User: The target is the acyl-coenzyme A thioesterase PaaI from Mesorhizobium: MAVDAADDTDLIADGWQLVRPSAFVDLIGPFYQRRDEGRTRFCFRVQPKHDNTQGRPHGGMILSFLDEALGLSAHFVRPQETFFTIGFDCQLIGGSVIGDLVVAETQVISATRTLMFIRGDCRVGDRVIASASGTWKRVANKSPW

The starting design is a 63-residue minibinder: SSELDRLFEAMSPEQQRRFARFLAIMRRMRQKYLENGGSDEMIALFDDEEDAVAQAKFILSQQ

Modelled complex:
Amino acid sequence: MAVDAADDTDLIADGWQLVRPSAFVDLIGPFYQRRDEGRTRFCFRVQPKHDNTQGRPHGGMILSFLDEALGLSAHFVRPQETFFTIGFDCQLIGGSVIGDLVVAETQVISATRTLMFIRGDCRVGDRVIASASGTWKRVANKSPW
Amino acid sequence: SSELDRLFEAMSPEQQRRFARFLAIMRRMRQKYLENGGSDEMIALFDDEEDAVAQAKFILSQQ
Repeated sequence: MAVDAADDTDLIADGWQLVRPSAFVDLIGPFYQRRDEGRTRFCFRVQPKHDNTQGRPHGGMILSFLDEALGLSAHFVRPQETFFTIGFDCQLIGGSVIGDLVVAETQVISATRTLMFIRGDCRVGDRVIASASGTWKRVANKSPW
Repeated sequence: SSELDRLFEAMSPEQQRRFARFLAIMRRMRQKYLENGGSDEMIALFDDEEDAVAQAKFILSQQ
């Protein structure tokens, strides 16, 4: 039985919204988002397709999830603008296993007119498994490339 | 600027390398817009001293 919409029913009922898929997010997701007043969070459930042959998600899956989550945080703050990742540092602090719900909580640390500095931690329950921070750059309302 | 010079001098060698990489990315993007007919406004986004100062401060705060 594939991990599918049936597993997602509890997330939707709890107030999570499906992140609008791109081709890449459709492949590695689903991802979910939730904006409670004062908090911005994202999640995904670890599935067999994420497995790094050891019953744990590939480190690159966590990096991809954080890149998407931090970038979406810029979009939430400035929805009329297009941002792209300049770079971010990530430390993979702890592990997770297939079936775990990985939750990222993000904060915009500061911003200029064209830069946003954003951080986020990933958790499984109360345990931090990754931490990231970096820089996103506004390119235009419409990318020239 | 004197502020950017002061911030750069406060950086460790590793932080200076991170800052130099940021500047290189900005210059490369500016050049890409120039080559592809970007507007003066878009090109100027990648030559903004306030952004350079903000990035320098961000790098310093990470340590």

Where do they meet?

Expert: Binder helices 2 to 4 cover target strands bearing Ile86, Leu115, Phe117 and Lys137, plus loops around Thr112 and Pro144. Residues numbered above 63 are the target's; all others named here are the binder's. Every structure and binding outcome is a computed prediction, not a measurement.

User: The first trial makes Tyr33→Leu, Leu45→Trp and Asp51→Gln. Tyr33 touches Pro144, Leu45's backbone hydrogen-bonds to Lys137, and Asp51 bonds to Thr112, Thr114 and Lys137. What happens?

Expert: It scores far below the start, which remains the current lead. No reliable pose emerges to explain why.

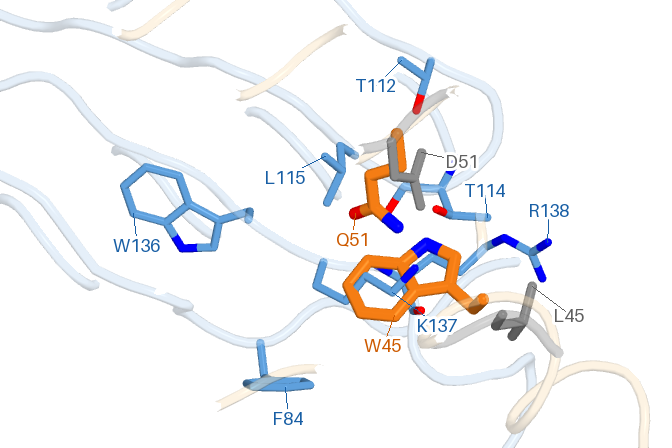
Leu45→Trp and Asp51→Gln near Thr112 and Lys137, with old side chains gray, new ones orange and target residues blue. Dashes in these pictures mark polar contacts in a single prediction; the text counts only contacts that most of the models share.

User: What about Lys32→Glu, which rests on Trp145, with Leu45→Met beside Lys137?

Expert: Predicted affinity rises sharply, and both edits carry forward. Met45 keeps the backbone bond and adds Thr114, Arg138 and Val139. Glu32 meets Pro144, while Tyr33 gains hydrogen bonds to the Ala140 and Lys142 backbones. Flexible methionine may fit between the loops better than branched leucine, though neither edit is isolated.

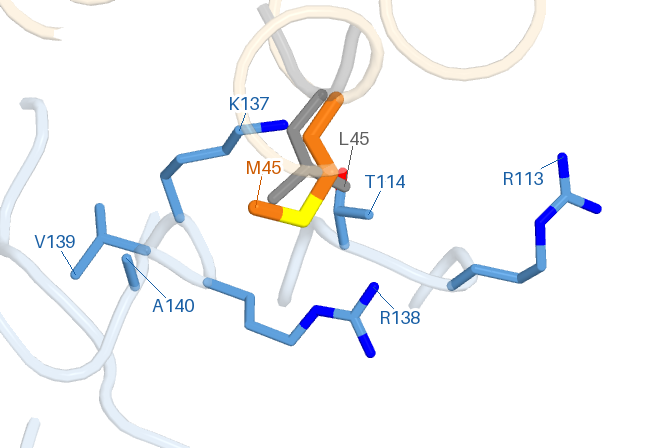
Leu45→Met among Thr114, Arg138 and Val139.

User: Asp48 pairs with Arg113, while Ala54 and Phe58 lie against Phe117. How do Asp48→Glu, Ala54→Phe and Phe58→Leu fare?

Expert: The variant ranks far lower, with no dependable placement. Moving bulk from 58 to 54 may spoil the fit around Phe117.

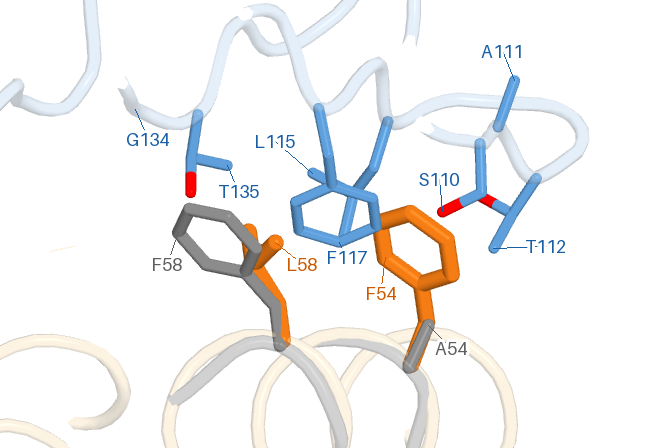
Phe58→Leu and Ala54→Phe near Phe117 and Gly134.

User: And Arg18→Lys, Arg28→Asp and Gly38→Tyr? Arg18 pairs with Asp89, Arg28 touches Trp145, and Gly38, in a loop, has no steady partner.

Expert: This ranks higher and becomes the current lead. Lys18 keeps the salt bridge, while Tyr38 reaches Ala140, Pro144 and the Lys142 backbone. That added coverage may outweigh the contacts lost at 28, 29, 32 and 33.

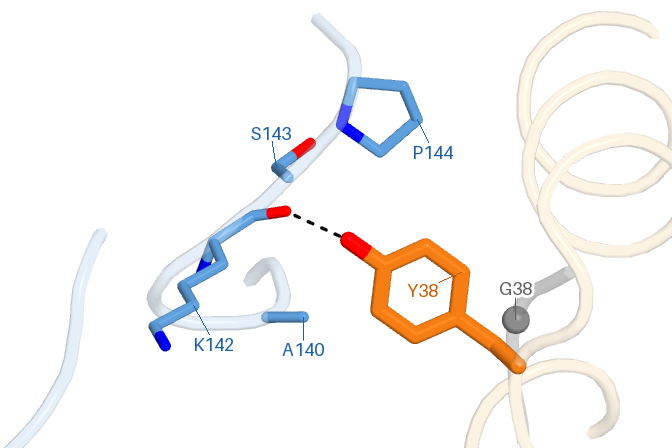
Gly38→Tyr beside Ala140, Lys142 and Pro144.

User: Tyr33 now hydrogen-bonds to Ala140 and Ser143, and Glu50 touches Thr112. What of Tyr33→Trp with Glu50→Lys?

Expert: Predicted affinity falls. Trp33 rests on Val139 and Pro144 without those bonds, Lys50 only grazes Thr112, and Asp51 loses its salt bridge to Lys137. A larger ring may be a poor substitute for tyrosine's hydroxyl.

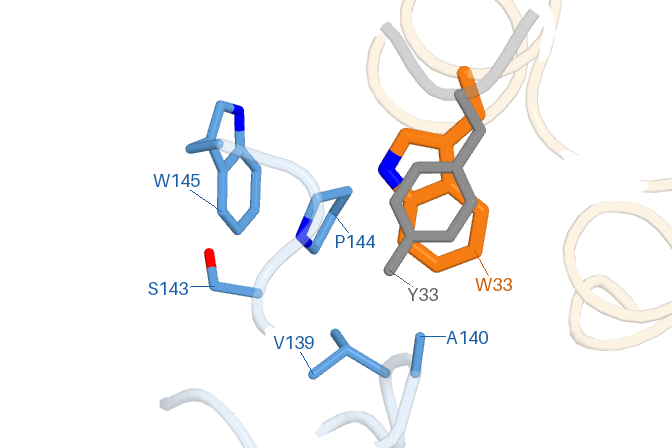
Tyr33→Trp near Val139, Ser143 and Pro144.

User: Next come Met42→Tyr, Asp48→Gln and Ala52→Phe. Met42 touches Ala140, Asp48 pairs with Arg113, and Ala52 has no lasting contact.

Expert: The variant scores above the current lead and replaces it. Tyr42 stays on Ala140, while Gln48 and Phe52 have no steady target partner. The salt bridges at 48 and 51 disappear, so the contacts don't explain the gain.

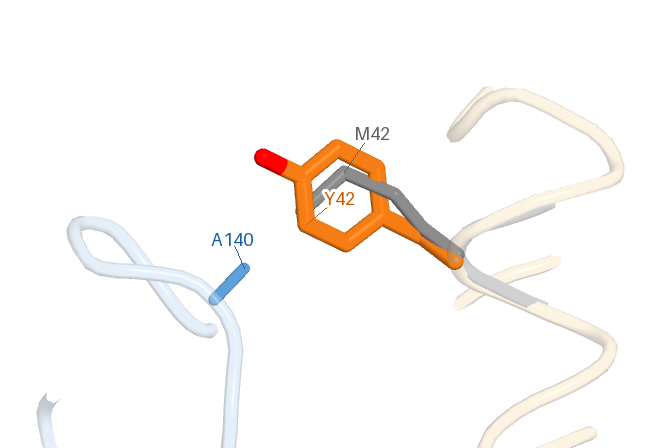
Met42→Tyr beside Ala140.

User: How about Asp28→Glu, Tyr33→Gly and Asp51→Ile? Asp28 now touches Trp145, Tyr33 holds the Pro144 loop, and Asp51 bonds to Thr112 and Thr114.

Expert: Predicted affinity falls steeply, and the pose is uncertain. Glycine lacks the ring and isoleucine's side chain cannot hydrogen-bond, so two anchors may vanish together.

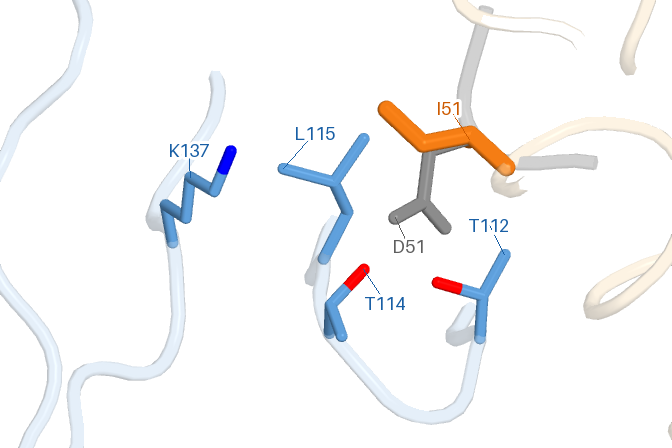
Asp51→Ile near Thr112 and Thr114.

User: Asn36 touches Pro144; on helix 3, Met45 meets Thr114 and Val139, and Phe46 meets Lys137. What do Asn36→Ser, Met45→Phe and Phe46→Met do?

Expert: The design ranks lower. Ser36 hardly reaches Pro144, Phe45 shifts to Arg113 and Arg138, and Met46 touches Arg138 and Val139, its backbone bonding to Lys137. Met26 leaves Ile86, suggesting that the rearrangement unsettles helix 2.

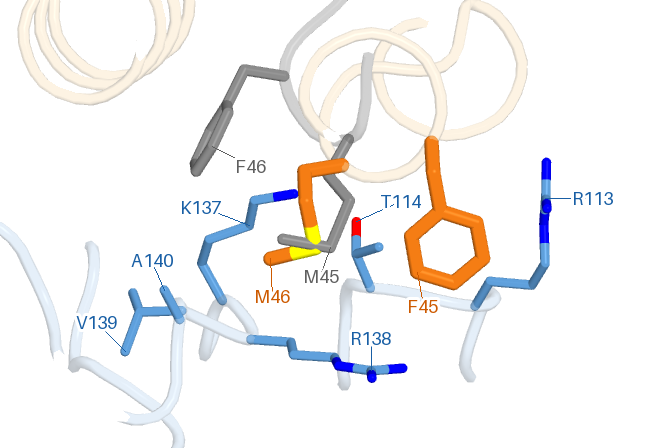
Met45→Phe and Phe46→Met near Arg113, Lys137 and Arg138.

User: And Met26→Arg, Phe46→Lys and Gln62→Met? Met26 touches Ile86 and, like Phe46, Lys137; Gln62 hydrogen-bonds to Ser133.

Expert: This scores far below the current lead and finds no convincing pose. New positive charges beside Lys137 could be repelled.

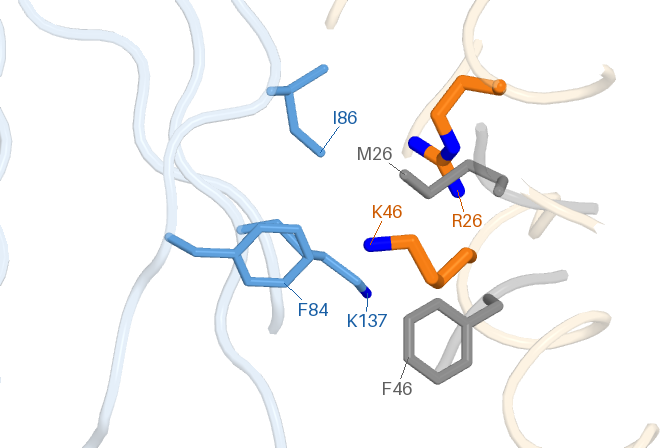
Phe46→Lys and Met26→Arg near Ile86 and Lys137.

User: What follows from Tyr33→Asn, Phe46→Leu and Ala54→Phe, at contacts with Pro144, Lys137 and Phe117 respectively?

Expert: A large fall in predicted affinity, with the placement unresolved. Losing two rings could weaken packing, or Phe54 could crowd the strand.

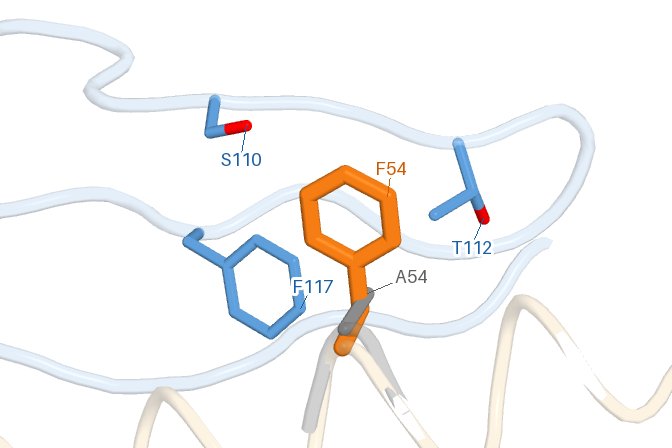
Ala54→Phe near Thr112 and Phe117.

User: Ile25 touches Ile86, Met29 touches Trp145, and Gln55 hydrogen-bonds to Thr135. How do Ile25→Val, Met29→Arg and Gln55→Ile compare?

Expert: They rank much lower, without a trustworthy pose. Reduced nonpolar packing and a lost hydrogen bond are both plausible causes.

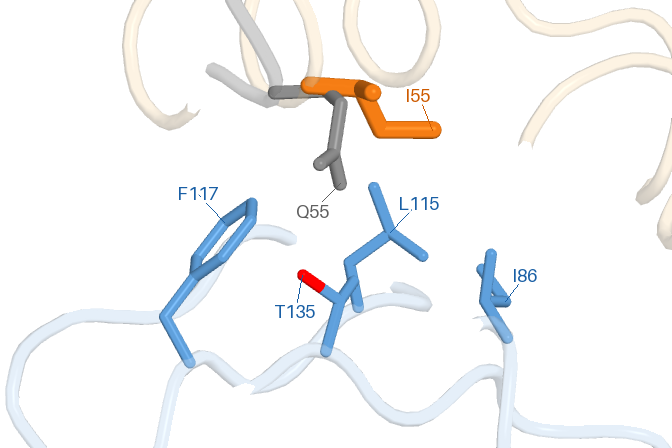
Gln55→Ile near Phe117 and Thr135.

User: Take Phe22→Leu, where the ring lies on Leu115, with Tyr33→Leu at the Pro144 loop.

Expert: The pair scores far below the current lead, and its contacts cannot be assigned. Leucine stays hydrophobic, so ring shape or the hydroxyl probably matters.

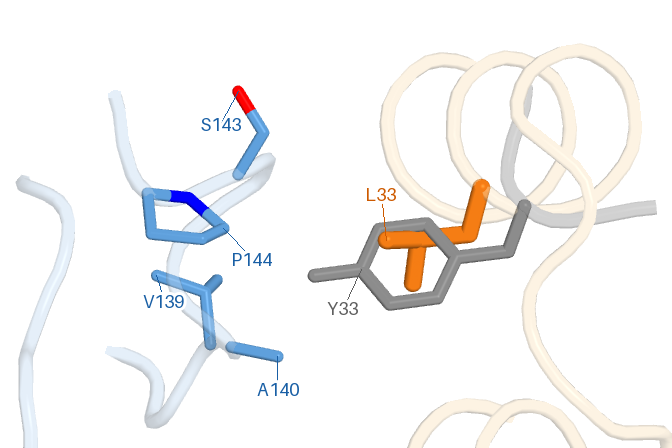
Tyr33→Leu near Ala140, Ser143 and Pro144.

User: On helix 4, Asp51 bonds to Thr112 and Thr114, and Gln55 to Thr135. What about Asp51→Tyr and Gln55→Met?

Expert: Predicted affinity falls a long way, leaving no clear pose. These threonines seem to prefer closely fitting polar partners.

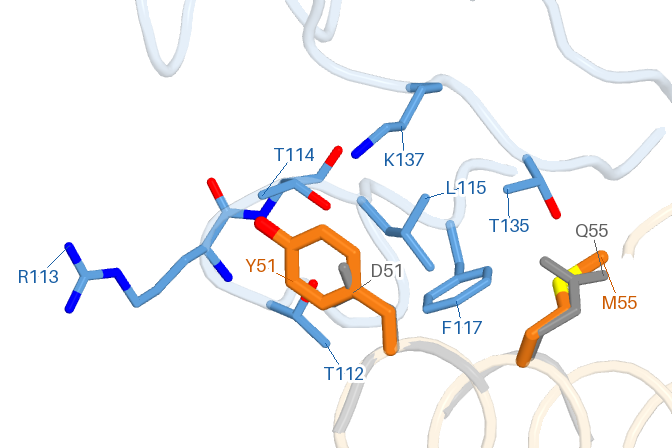
Asp51→Tyr and Gln55→Met near Thr112, Thr114 and Thr135.

User: And Glu32→Pro with Glu50→Leu? Glu32 lies against Pro144 and Trp145, and Glu50 against Thr112.

Expert: That ranks far lower, with no settled placement. Proline lacks the backbone hydrogen a helix needs and may distort helix 2, though Leu50 could contribute.

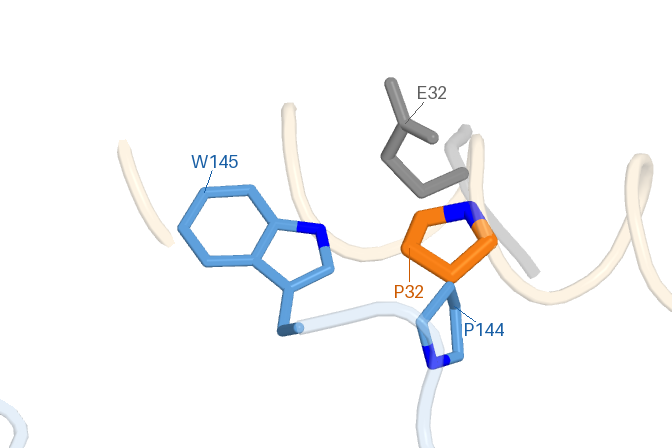
Executed at position 32, Glu32→Pro sits beside Pro144 and Trp145.

User: Asn36 touches Pro144, and Ala54 touches Phe117. How do Asn36→Ile and Ala54→Asn fare?

Expert: They score far below the current lead. The pose is unreliable, but, like phenylalanine, asparagine may be too large at 54.

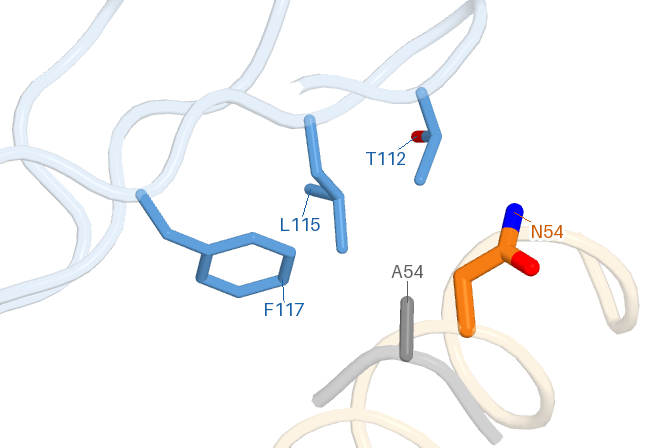
Ala54→Asn near Leu115 and Phe117.

User: What of Met45→Arg and Asp51→Ser, whose original side chains both contact Thr114?

Expert: Predicted affinity falls heavily, and no credible pose appears. Serine may be too short to bridge the threonines, while arginine brings positive charge near Lys137 and Arg138.

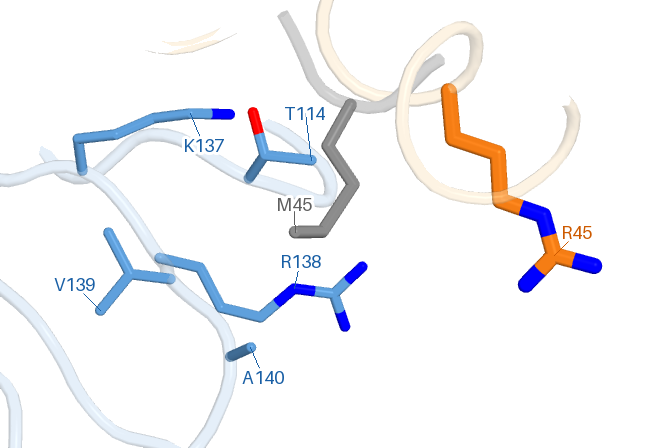
Met45→Arg near Thr114, Lys137 and Arg138.

User: Lys18 pairs with Asp89, Glu32 touches Pro144 and Trp145, and Tyr33 bonds to Ala140 and Ser143. What about Lys18→Asp, Glu32→Gln and Tyr33→Phe?

Expert: The variant ranks far lower. Asp18 loses the salt bridge, Gln32 keeps only Trp145, and Phe33 moves to Val139 without hydrogen bonds. Met26, Asn36 and Tyr38 also lose contacts. Charge reversal and the missing hydroxyl are likely contributors.

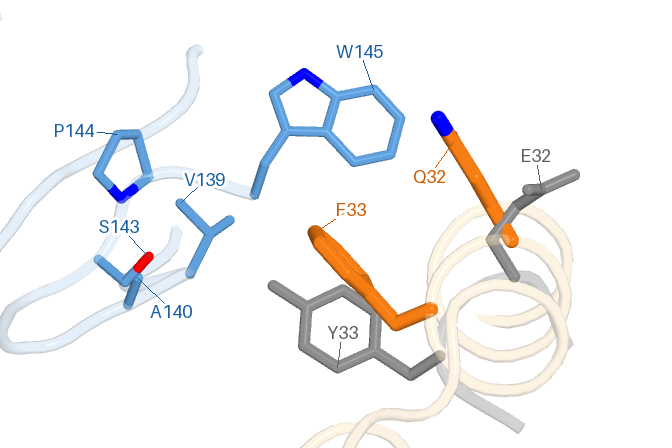
Tyr33→Phe and Glu32→Gln near Val139, Ser143 and Trp145.

User: And Glu32→Lys with Tyr38→Met? Both old residues touch Pro144, with Glu32 also on Trp145 and Tyr38 on Ala140 and Lys142.

Expert: Predicted affinity rises, making this the current lead. Lys32 keeps the same partners and Met38 retains only Pro144, so the contacts leave the gain unexplained. Glutamate is evidently not required at 32.

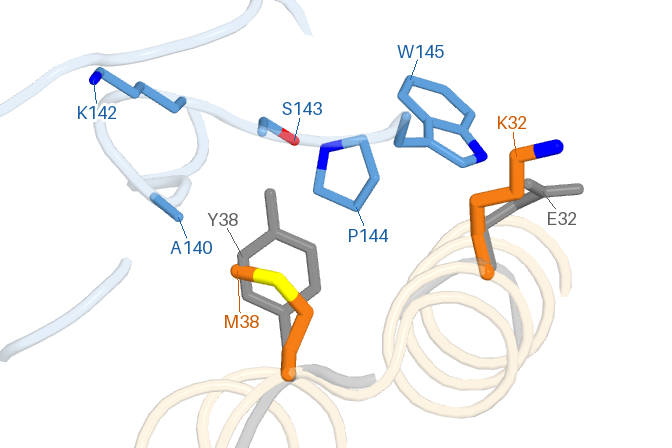
Tyr38→Met and Glu32→Lys near Pro144 and Trp145.

User: How about Lys32→Trp, at Pro144 and Trp145, with Met45→Asn, at Thr114, Lys137 and Val139?

Expert: It scores below the current lead. Trp32 spreads over Lys142, Ser143 and Pro144, while Asn45 makes only a backbone bond to Arg113. Tyr33 loses its hydrogen bonds and Met26 leaves Ile86. Either lost packing at 45 or bulk at 32 could shift the binder.

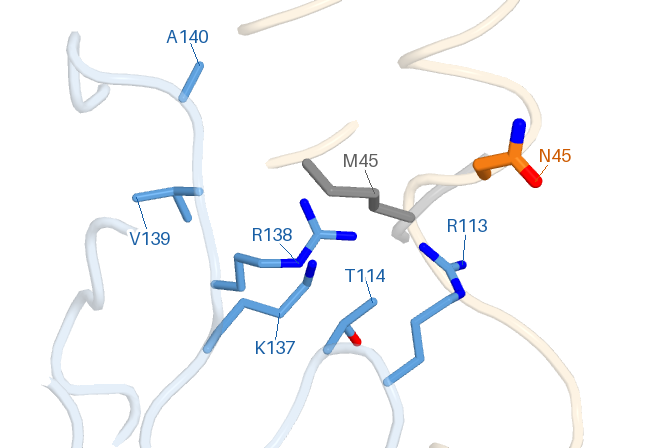
Met45→Asn near Arg113, Thr114 and Val139.

User: Which design ranks highest overall?

Expert: The one from the Glu32→Lys and Tyr38→Met trial: SSELDRLFEAMSPEQQRKFARFLAIMRDMRQKYLENGMSDEYIAMFDQEEDFVAQAKFILSQQ

It scores far above the start, with a confidently predicted interface. It carries Arg18→Lys, Arg28→Asp, Gly38→Met, Met42→Tyr, Leu45→Met, Asp48→Gln and Ala52→Phe, with position 32 back to lysine.

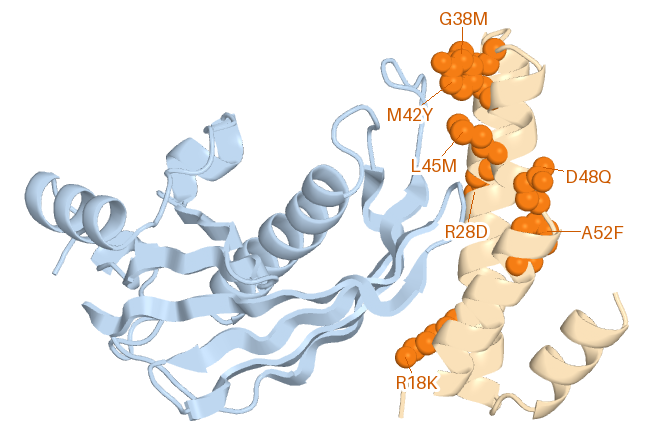
The final complex, with the target pale blue, the binder pale orange and side chains that differ from the start as orange spheres.

User: What does this target want from a binder?

Expert: Because edits come in groups, single-position preferences are inferences. At the loops, the predictions favor Tyr33, combining a ring against Pro144 with hydrogen bonds to Ala140 and Ser143. They also favor flexible, nonpolar Met45 between Thr114 and Val139, and a short hydrogen-bond acceptor, Asp51, at Thr112 and Thr114.

Across the strands, they favor hydrophobic side chains at 22, 25, 26, 46 and 58, and small Ala54 against Phe117. A positive charge at 18 complements Asp89, while glutamines at 55 and 62 bond to Thr135 and Ser133. Positions 28, 32, 38, 42, 48 and 52 allow some variety.

The changes to avoid, on these predictions, are replacing Tyr33 or Asp51, enlarging Ala54, adding positive charge beside Lys137, putting an acid opposite Asp89 and placing proline in helix 2.